The target is a probable nicotinate-nucleotide adenylyltransferase from Chloroflexota.

Target sequence: MTHFRRIGIVGGTFDPPHIAHMILGEHGFEELDLDRVLYIPAGTPPHKESTRTPAAHRAAMTEIAISDNDRFTMSRVDLDRPGPHYTVDTVAILRETYPDAEFTFIMGEDMFKELPQWERAEGLFTGGALRVAVMRRLGVHGVLRADQHEDKLPGLAHNVTMLKSPLVEISSTDVVRRLRNGESVRYLVQDRVLAYIRDNRLYQEV

Starting minibinder sequence: MPYSLEDLKKVYGEDLIEIFFNSLVREARFIKESGYPVNKKVFRRSAESMLEVAGKDDSSINPERIDSLVELAFEEASK

In silico complex, binder last:
Amino acid sequence: MTHFRRIGIVGGTFDPPHIAHMILGEHGFEELDLDRVLYIPAGTPPHKESTRTPAAHRAAMTEIAISDNDRFTMSRVDLDRPGPHYTVDTVAILRETYPDAEFTFIMGEDMFKELPQWERAEGLFTGGALRVAVMRRLGVHGVLRADQHEDKLPGLAHNVTMLKSPLVEISSTDVVRRLRNGESVRYLVQDRVLAYIRDNRLYQEV
Amino acid sequence: MPYSLEDLKKVYGEDLIEIFFNSLVREARFIKESGYPVNKKVFRRSAESMLEVAGKDDSSINPERIDSLVELAFEEASK
Repeated sequence: MTHFRRIGIVGGTFDPPHIAHMILGEHGFEELDLDRVLYIPAGTPPHKESTRTPAAHRAAMTEIAISDNDRFTMSRVDLDRPGPHYTVDTVAILRETYPDAEFTFIMGEDMFKELPQWERAEGLFTGGALRVAVMRRLGVHGVLRADQHEDKLPGLAHNVTMLKSPLVEISSTDVVRRLRNGESVRYLVQDRVLAYIRDNRLYQEV
Repeated sequence: MPYSLEDLKKVYGEDLIEIFFNSLVREARFIKESGYPVNKKVFRRSAESMLEVAGKDDSSINPERIDSLVELAFEEASK
């Protein structure tokens, strides 16, 4: 029998990781009564067309970001295998690795809005019954409902939890823009992650 | 095991090797605590990438250093 029965998933490119990624995991951990949170850096896209930071750097920054929280663990499941890396396949591998665990994918509302577009989404959310937890934006930006996808993903609503903690709106794109412009990223990115970025000359004017 | 953790730190830098080592230990320990064996070969690709970035522009990576990092991490995870 395993020690870990309730596992949260925070997926992302982490290019770089930022405070909103940490808040997602911490508040998901608390509100969902999780045993652990897995941070899963995205693999390399099969059709690389951008200057995306190499996976080893993104993984290193992620490990630095979570290293002082023993409830967070990085999983290299999407880094240790060739692409493409669809969530339905990632979760299948995780379930083989941790067969007694129940997984909850912790996400912001923007990601939740796009769930029907995910590869084989019905197999993941309806047939596979993956649990989902959503952080919502504060204010009046549209109405997010747990049942809004029931036409395309029947049964999903029973596996959705709306988190009480609000979504903190920080994006890696804005962090990179600020770094390239010589603007401050203090309190958006952890100091040790910023030190790593500087030491490895990431996100410089290119 | 041909290389110790201290050997790797001397070659690649103490801070990065410590971060990479602890990251592998934490993931390996998590899988082992689930009751399943961890296949060390699965982690070799990531360990190679770790040493590539730690070695900066040096593309000649000794395979024994990669295997040592993986072995050391899994020995630590077993404690």

All structures and binding outcomes here are computed predictions, and none is a laboratory measurement.

Step 1. What do F20I and E27D, both in binder helix 2, do to the starting design?

Result: Predicted affinity falls sharply, and the start remains the incumbent, the best design so far. Originally, F20 rests on target A60, while E27 touches target S75 and holds target R76 by a salt bridge and a hydrogen bond to its backbone. The variant cannot be placed reliably. Its shorter side chains may fail to reach, but neither substitution can be blamed alone.

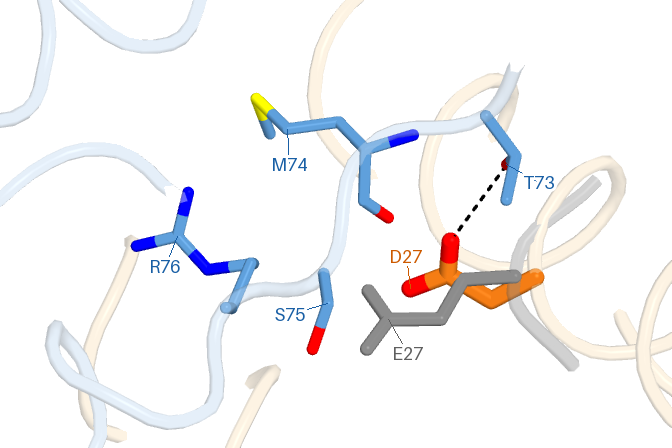
E27D near target S75 and R76, with the old side chain gray, the new one orange and target residues blue. Dashes in these pictures mark polar contacts in a single prediction; only those that persist from model to model count as bonds in the text.

Step 2. How does the binder fare with S46A in helix 3?

Result: The modelled interface improves, and S46A is kept. Serine hydrogen-bonds to target D80, whereas alanine only grazes target R76, and binder L16 and S23 also lose contacts. These losses do not explain the gain, though alanine's preference for helices may contribute.

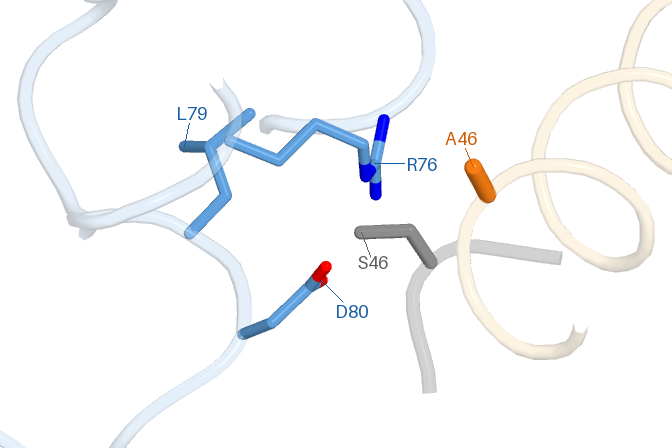
S46A beside target R76, L79 and D80.

Step 3. What follows from R26K in helix 2?

Result: Predicted affinity rises, so R26K joins the incumbent. Arginine hydrogen-bonds to the backbone of target S67; lysine instead bonds to the backbone of target I66, N69 and F72, still lying against target D70. Its compact charged tip probably suits this cluster of carbonyls. Elsewhere, binder E33 and S34 gain hydrogen bonds to target R5.

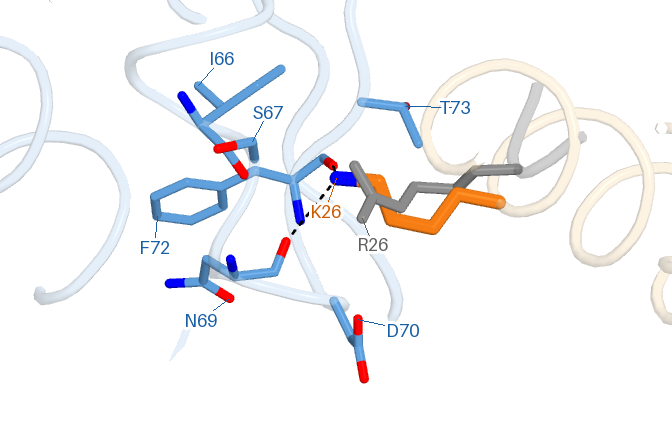
R26K among target I66, S67, N69, D70 and F72.

Step 4. What happens when F20W in helix 2 is paired with M50K in helix 3?

Result: The modelled interface deteriorates greatly, and both are dropped. F20 sits against target A60 and E63, but tryptophan only skims that surface, perhaps being too bulky to settle. K50 forms a salt bridge with target E63, which methionine hardly reaches. The new charge pair does not rescue the design, and the separate effects are unknown.

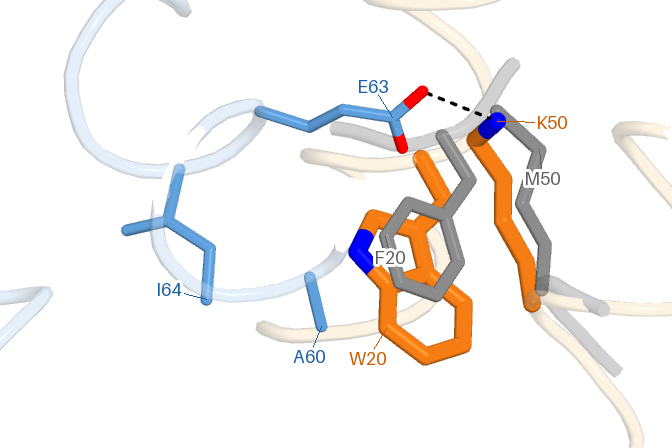
F20W and M50K with target A60, E63 and I64.

Step 5. Does I61V, in a binder loop, alter the prediction?

Result: Predicted affinity is essentially unchanged, and the incumbent stands. Neither side chain makes lasting contact with the target, which probably explains why removing a methyl group matters little.

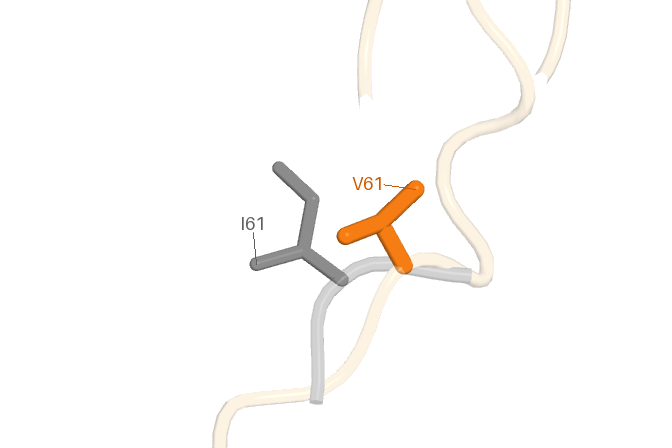
I61V, with no target residue close enough to draw.

Step 6. How do E27M and E33N in helix 2 compare with the incumbent?

Result: Predicted affinity decreases, and neither is kept. In the incumbent, E27 only brushes target T73, M74 and Y98; methionine brushes just T73. The backbone of E33 hydrogen-bonds to target R5, whereas N33 leans on target F4. Losing that bond, or the negative charges, may be the cost, but the pair hides which substitution matters.

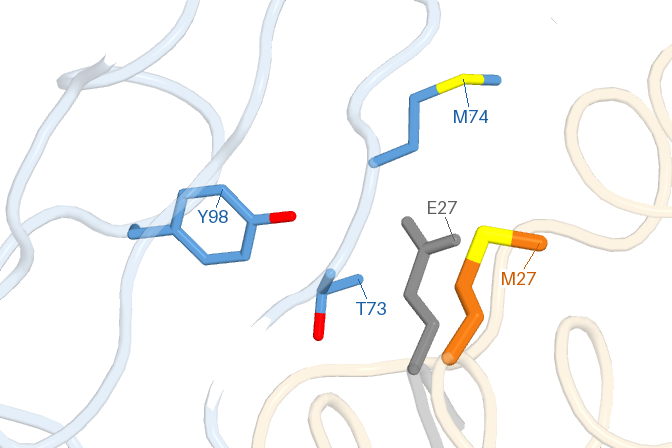
E27M near target T73, M74 and Y98.

Step 7. What is the effect of Y36F, in the loop after helix 2?

Result: The modelled interface holds about level, so Y36 stays. Tyrosine lies against target T2, Y98 and P99, and phenylalanine against target P99 and D100. Either ring can cover the proline, suggesting that the tyrosine hydroxyl adds little.

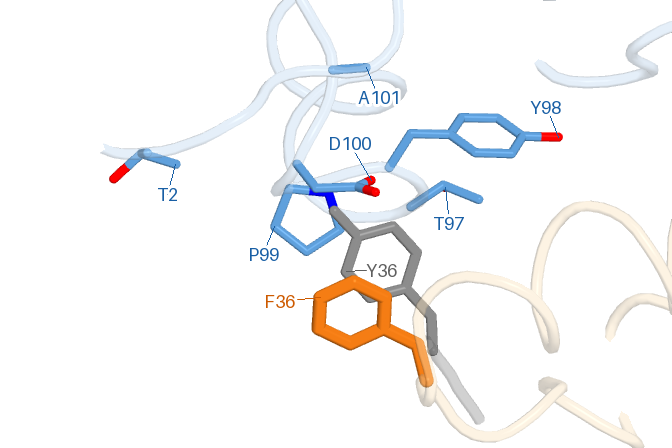
Y36F with target T2, Y98, P99 and D100.

Step 8. Where does F30I in helix 2 take the design?

Result: Predicted affinity falls steeply, and the substitution is discarded. F30 nestles against target R5, I7, R36 and Y98. Isoleucine retains R36 and Y98 but trades the others for target F4 and T73, while binder E33 and S34 lose their hydrogen bonds to target R5. A short side chain branched near the backbone may sit poorly here and disturb its neighbours.

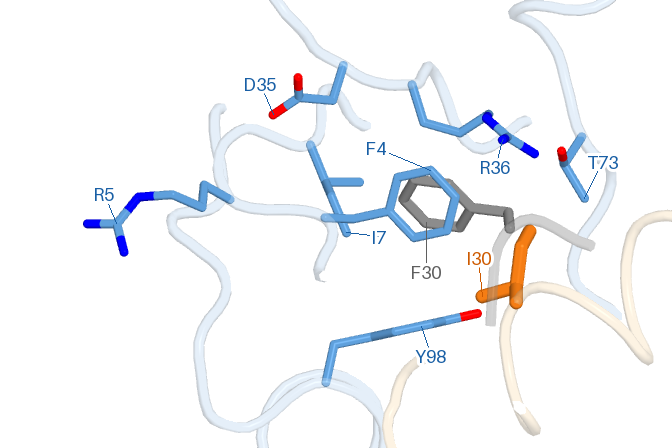
F30I among target F4, R5, I7, R36, T73 and Y98.

Step 9. What comes of combining I19A in helix 2 with R45K in helix 3?

Result: There is a large decrease in predicted affinity, and the incumbent remains. I19 spans target I64, S67 and R192, while alanine reaches only I64. Binder position 45 touches target D80 with either side chain. Lost packing at 19 is therefore the likelier cause, although it is not tested alone.

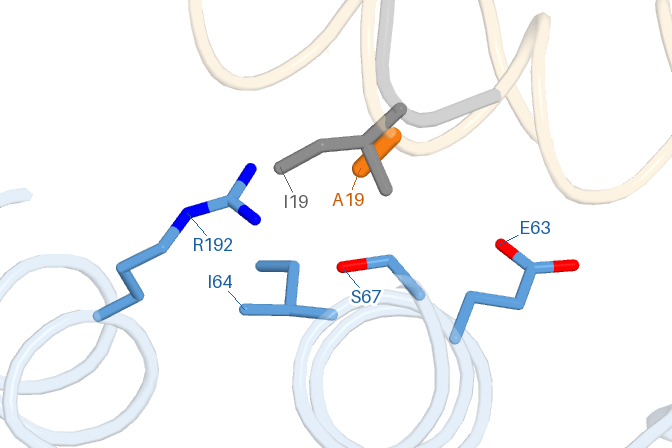
I19A facing target E63, I64, S67 and R192.

Step 10. How does the design respond to L16G in helix 2?

Result: The modelled interface deteriorates severely, and leucine stays. L16 lies against target I64 and Y196, and the glycine variant has no dependable docking position. Glycine removes the hydrophobic side chain and may also loosen the helix.

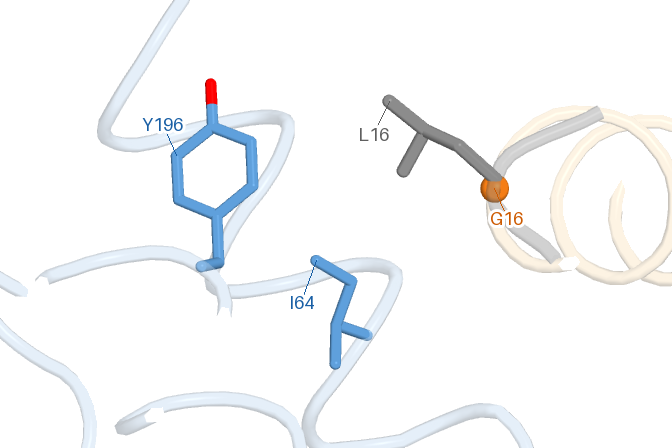
L16G laid onto the earlier design's pose, beside target I64 and Y196.

Step 11. What does L16E do at the same position?

Result: Predicted affinity falls far below the incumbent's, and the variant is set aside. Again, no trustworthy placement emerges. Glutamate suits helices but would bring a charge to target I64 and Y196, so the two substitutions together suggest that leucine's nonpolar packing is what counts.

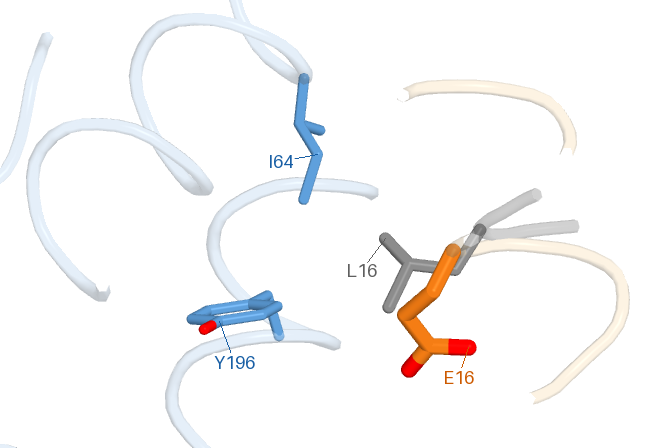
L16E beside target I64 and Y196.

Step 12. What difference does V53I in helix 3 make?

Result: Predicted affinity stays about the same, and V53 is retained. Both residues rest on target A56, so the extra methyl group appears to find nothing useful to cover.

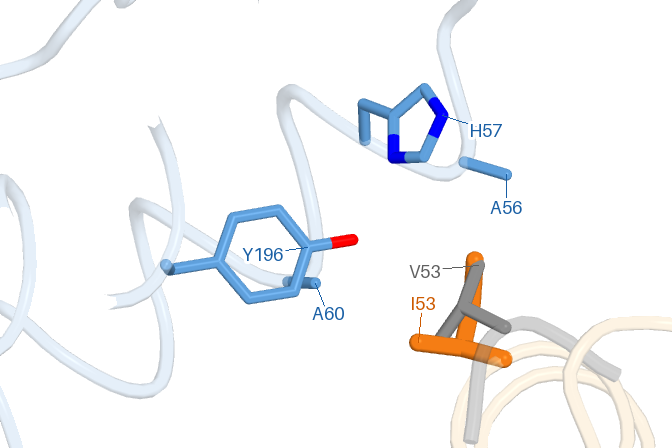
V53I near target A56, H57 and A60.

Step 13. What happens with F30W in helix 2 and Y36T in the following loop?

Result: Predicted affinity increases, and both enter the incumbent. Tryptophan keeps the contact with target R36 and exchanges target R5, I7 and Y98 for F4, R71, F72 and T73. Threonine gives up tyrosine's contacts with target T2, Y98 and P99 to sit against target T97 and hydrogen-bond to its backbone. Binder I31 and S34 gain packing on target T97 and Y98, respectively. A broader ring and a smaller loop residue may seat this region more closely, but the credit belongs to the pair.

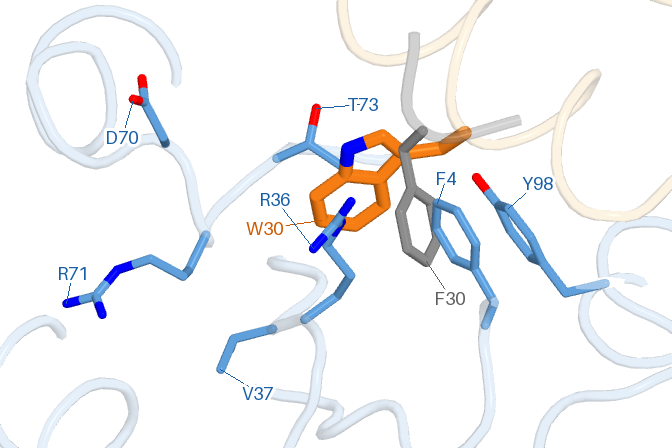
F30W among target F4, R36, R71, T73 and Y98.

Step 14. How does the loop substitution I61V behave in this incumbent?

Result: The modelled interface is no better or worse to any clear degree, and I61 stays. As before, neither residue steadily engages the target. Binder F20 loses its contact with target E63 at no evident cost.

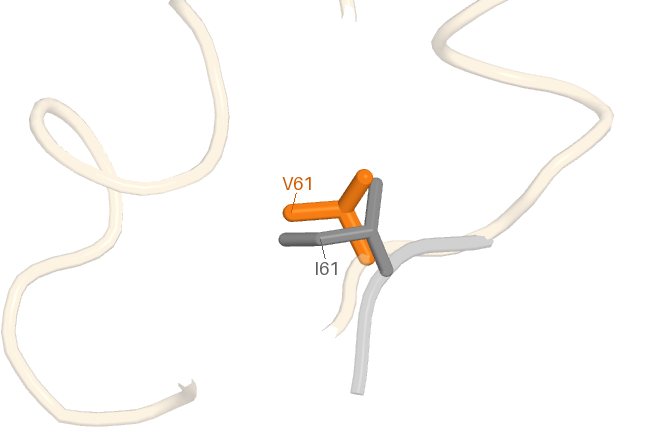
I61V, with no target residue within drawing range.

Step 15. What is the outcome of W30Q in helix 2?

Result: Predicted affinity holds roughly steady, and the incumbent keeps W30. Like tryptophan, glutamine touches target F4, R36 and T73. It loses target R71 and F72 but hydrogen-bonds to target R36, T73 and Y98. Polar bonds seem to compensate for the missing ring, so this site need not be aromatic.

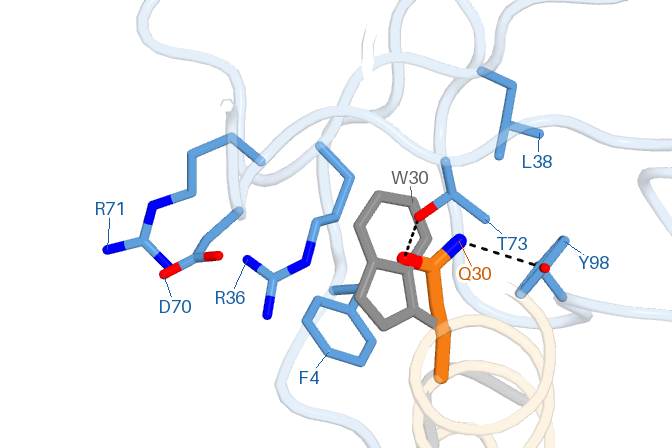
W30Q with target F4, R36, T73 and Y98.

Step 16. How do the binder loop substitutions T36Y and V38I fare together?

Result: The modelled interface deteriorates, and both are left behind. Tyrosine returns to target Y98 and P99, giving up threonine's hydrogen bond to target T97, and binder I31 loses its hold on T97 and Y98. Position 38 has no persistent target contact either way. This points to the value of T36, though an indirect effect of V38I is possible.

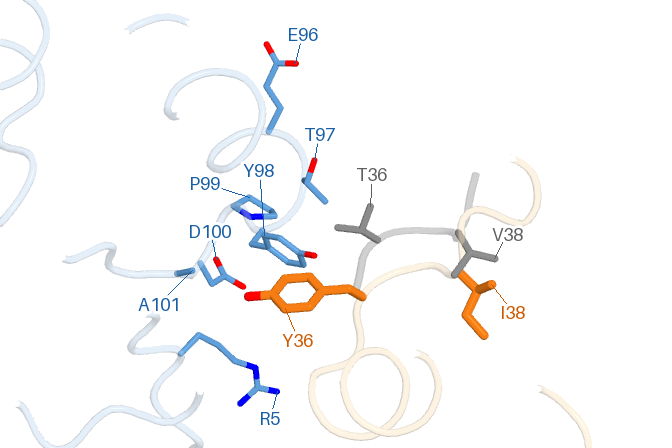
T36Y and V38I near target T97, Y98 and P99.

Step 17. What does D15E in helix 2 bring?

Result: Predicted affinity hardly moves, and D15 is retained. Aspartate has no stable partner on the target, while the longer glutamate forms a salt bridge with target R192. The cost of shedding water and fixing a flexible side chain may cancel the attraction.

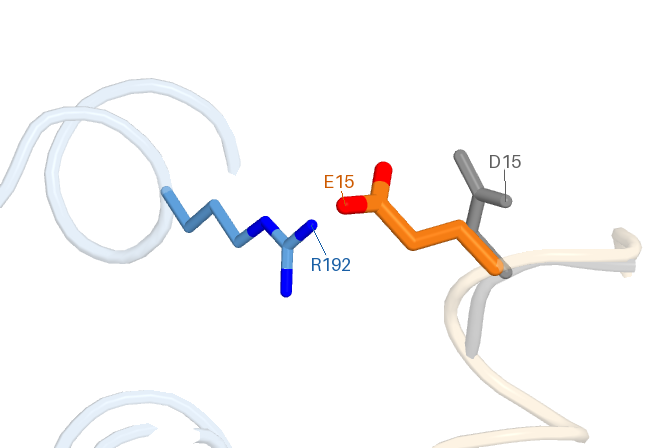
D15E beside target R192.

The best design overall carries R26K, F30W, Y36T and S46A. Its predicted affinity is far above that of the start, and its interface is modelled with confidence.

Final sequence: MPYSLEDLKKVYGEDLIEIFFNSLVKEARWIKESGTPVNKKVFRRAAESMLEVAGKDDSSINPERIDSLVELAFEEASK

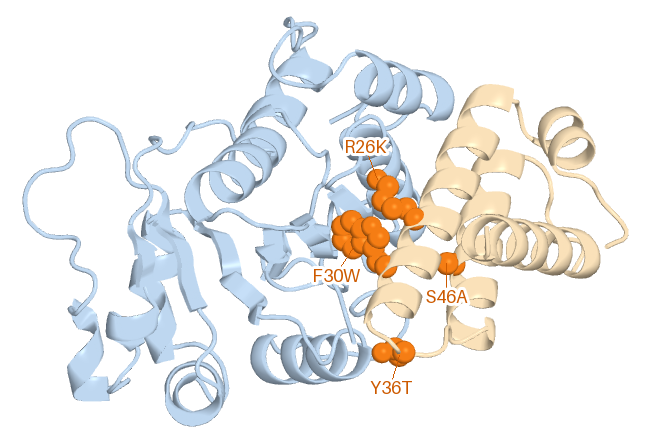
The final complex, with the target pale blue, the binder pale orange and side chains that differ from the start as orange spheres.

Against this target, the predictions favor an interface carried mainly by binder helix 2. It wants well-fitted hydrophobic side chains at L16, I19 and F20, covering the target helix around A60, E63 and I64, while binder S23 hydrogen-bonds to target E63. Lysine is preferred to arginine at binder position 26, where it meets the backbone of target N69 and F72. Position 30 accepts either tryptophan's broad ring or glutamine's hydrogen bonds near target F4, R36 and T73, alongside a small polar threonine at binder position 36 for the backbone of target T97. On binder helix 3, alanine is favored over serine at 46, beside target R76, and valine or isoleucine serves at 53, against target A56.

The predictions argue against glycine or glutamate at binder position 16 and isoleucine at 30. Shrinking I19 and replacing F20 or E27 also look unfavorable, although that evidence comes only from paired substitutions. Neither an added salt bridge at 15 nor a conservative change away from the target at 61 raises predicted affinity.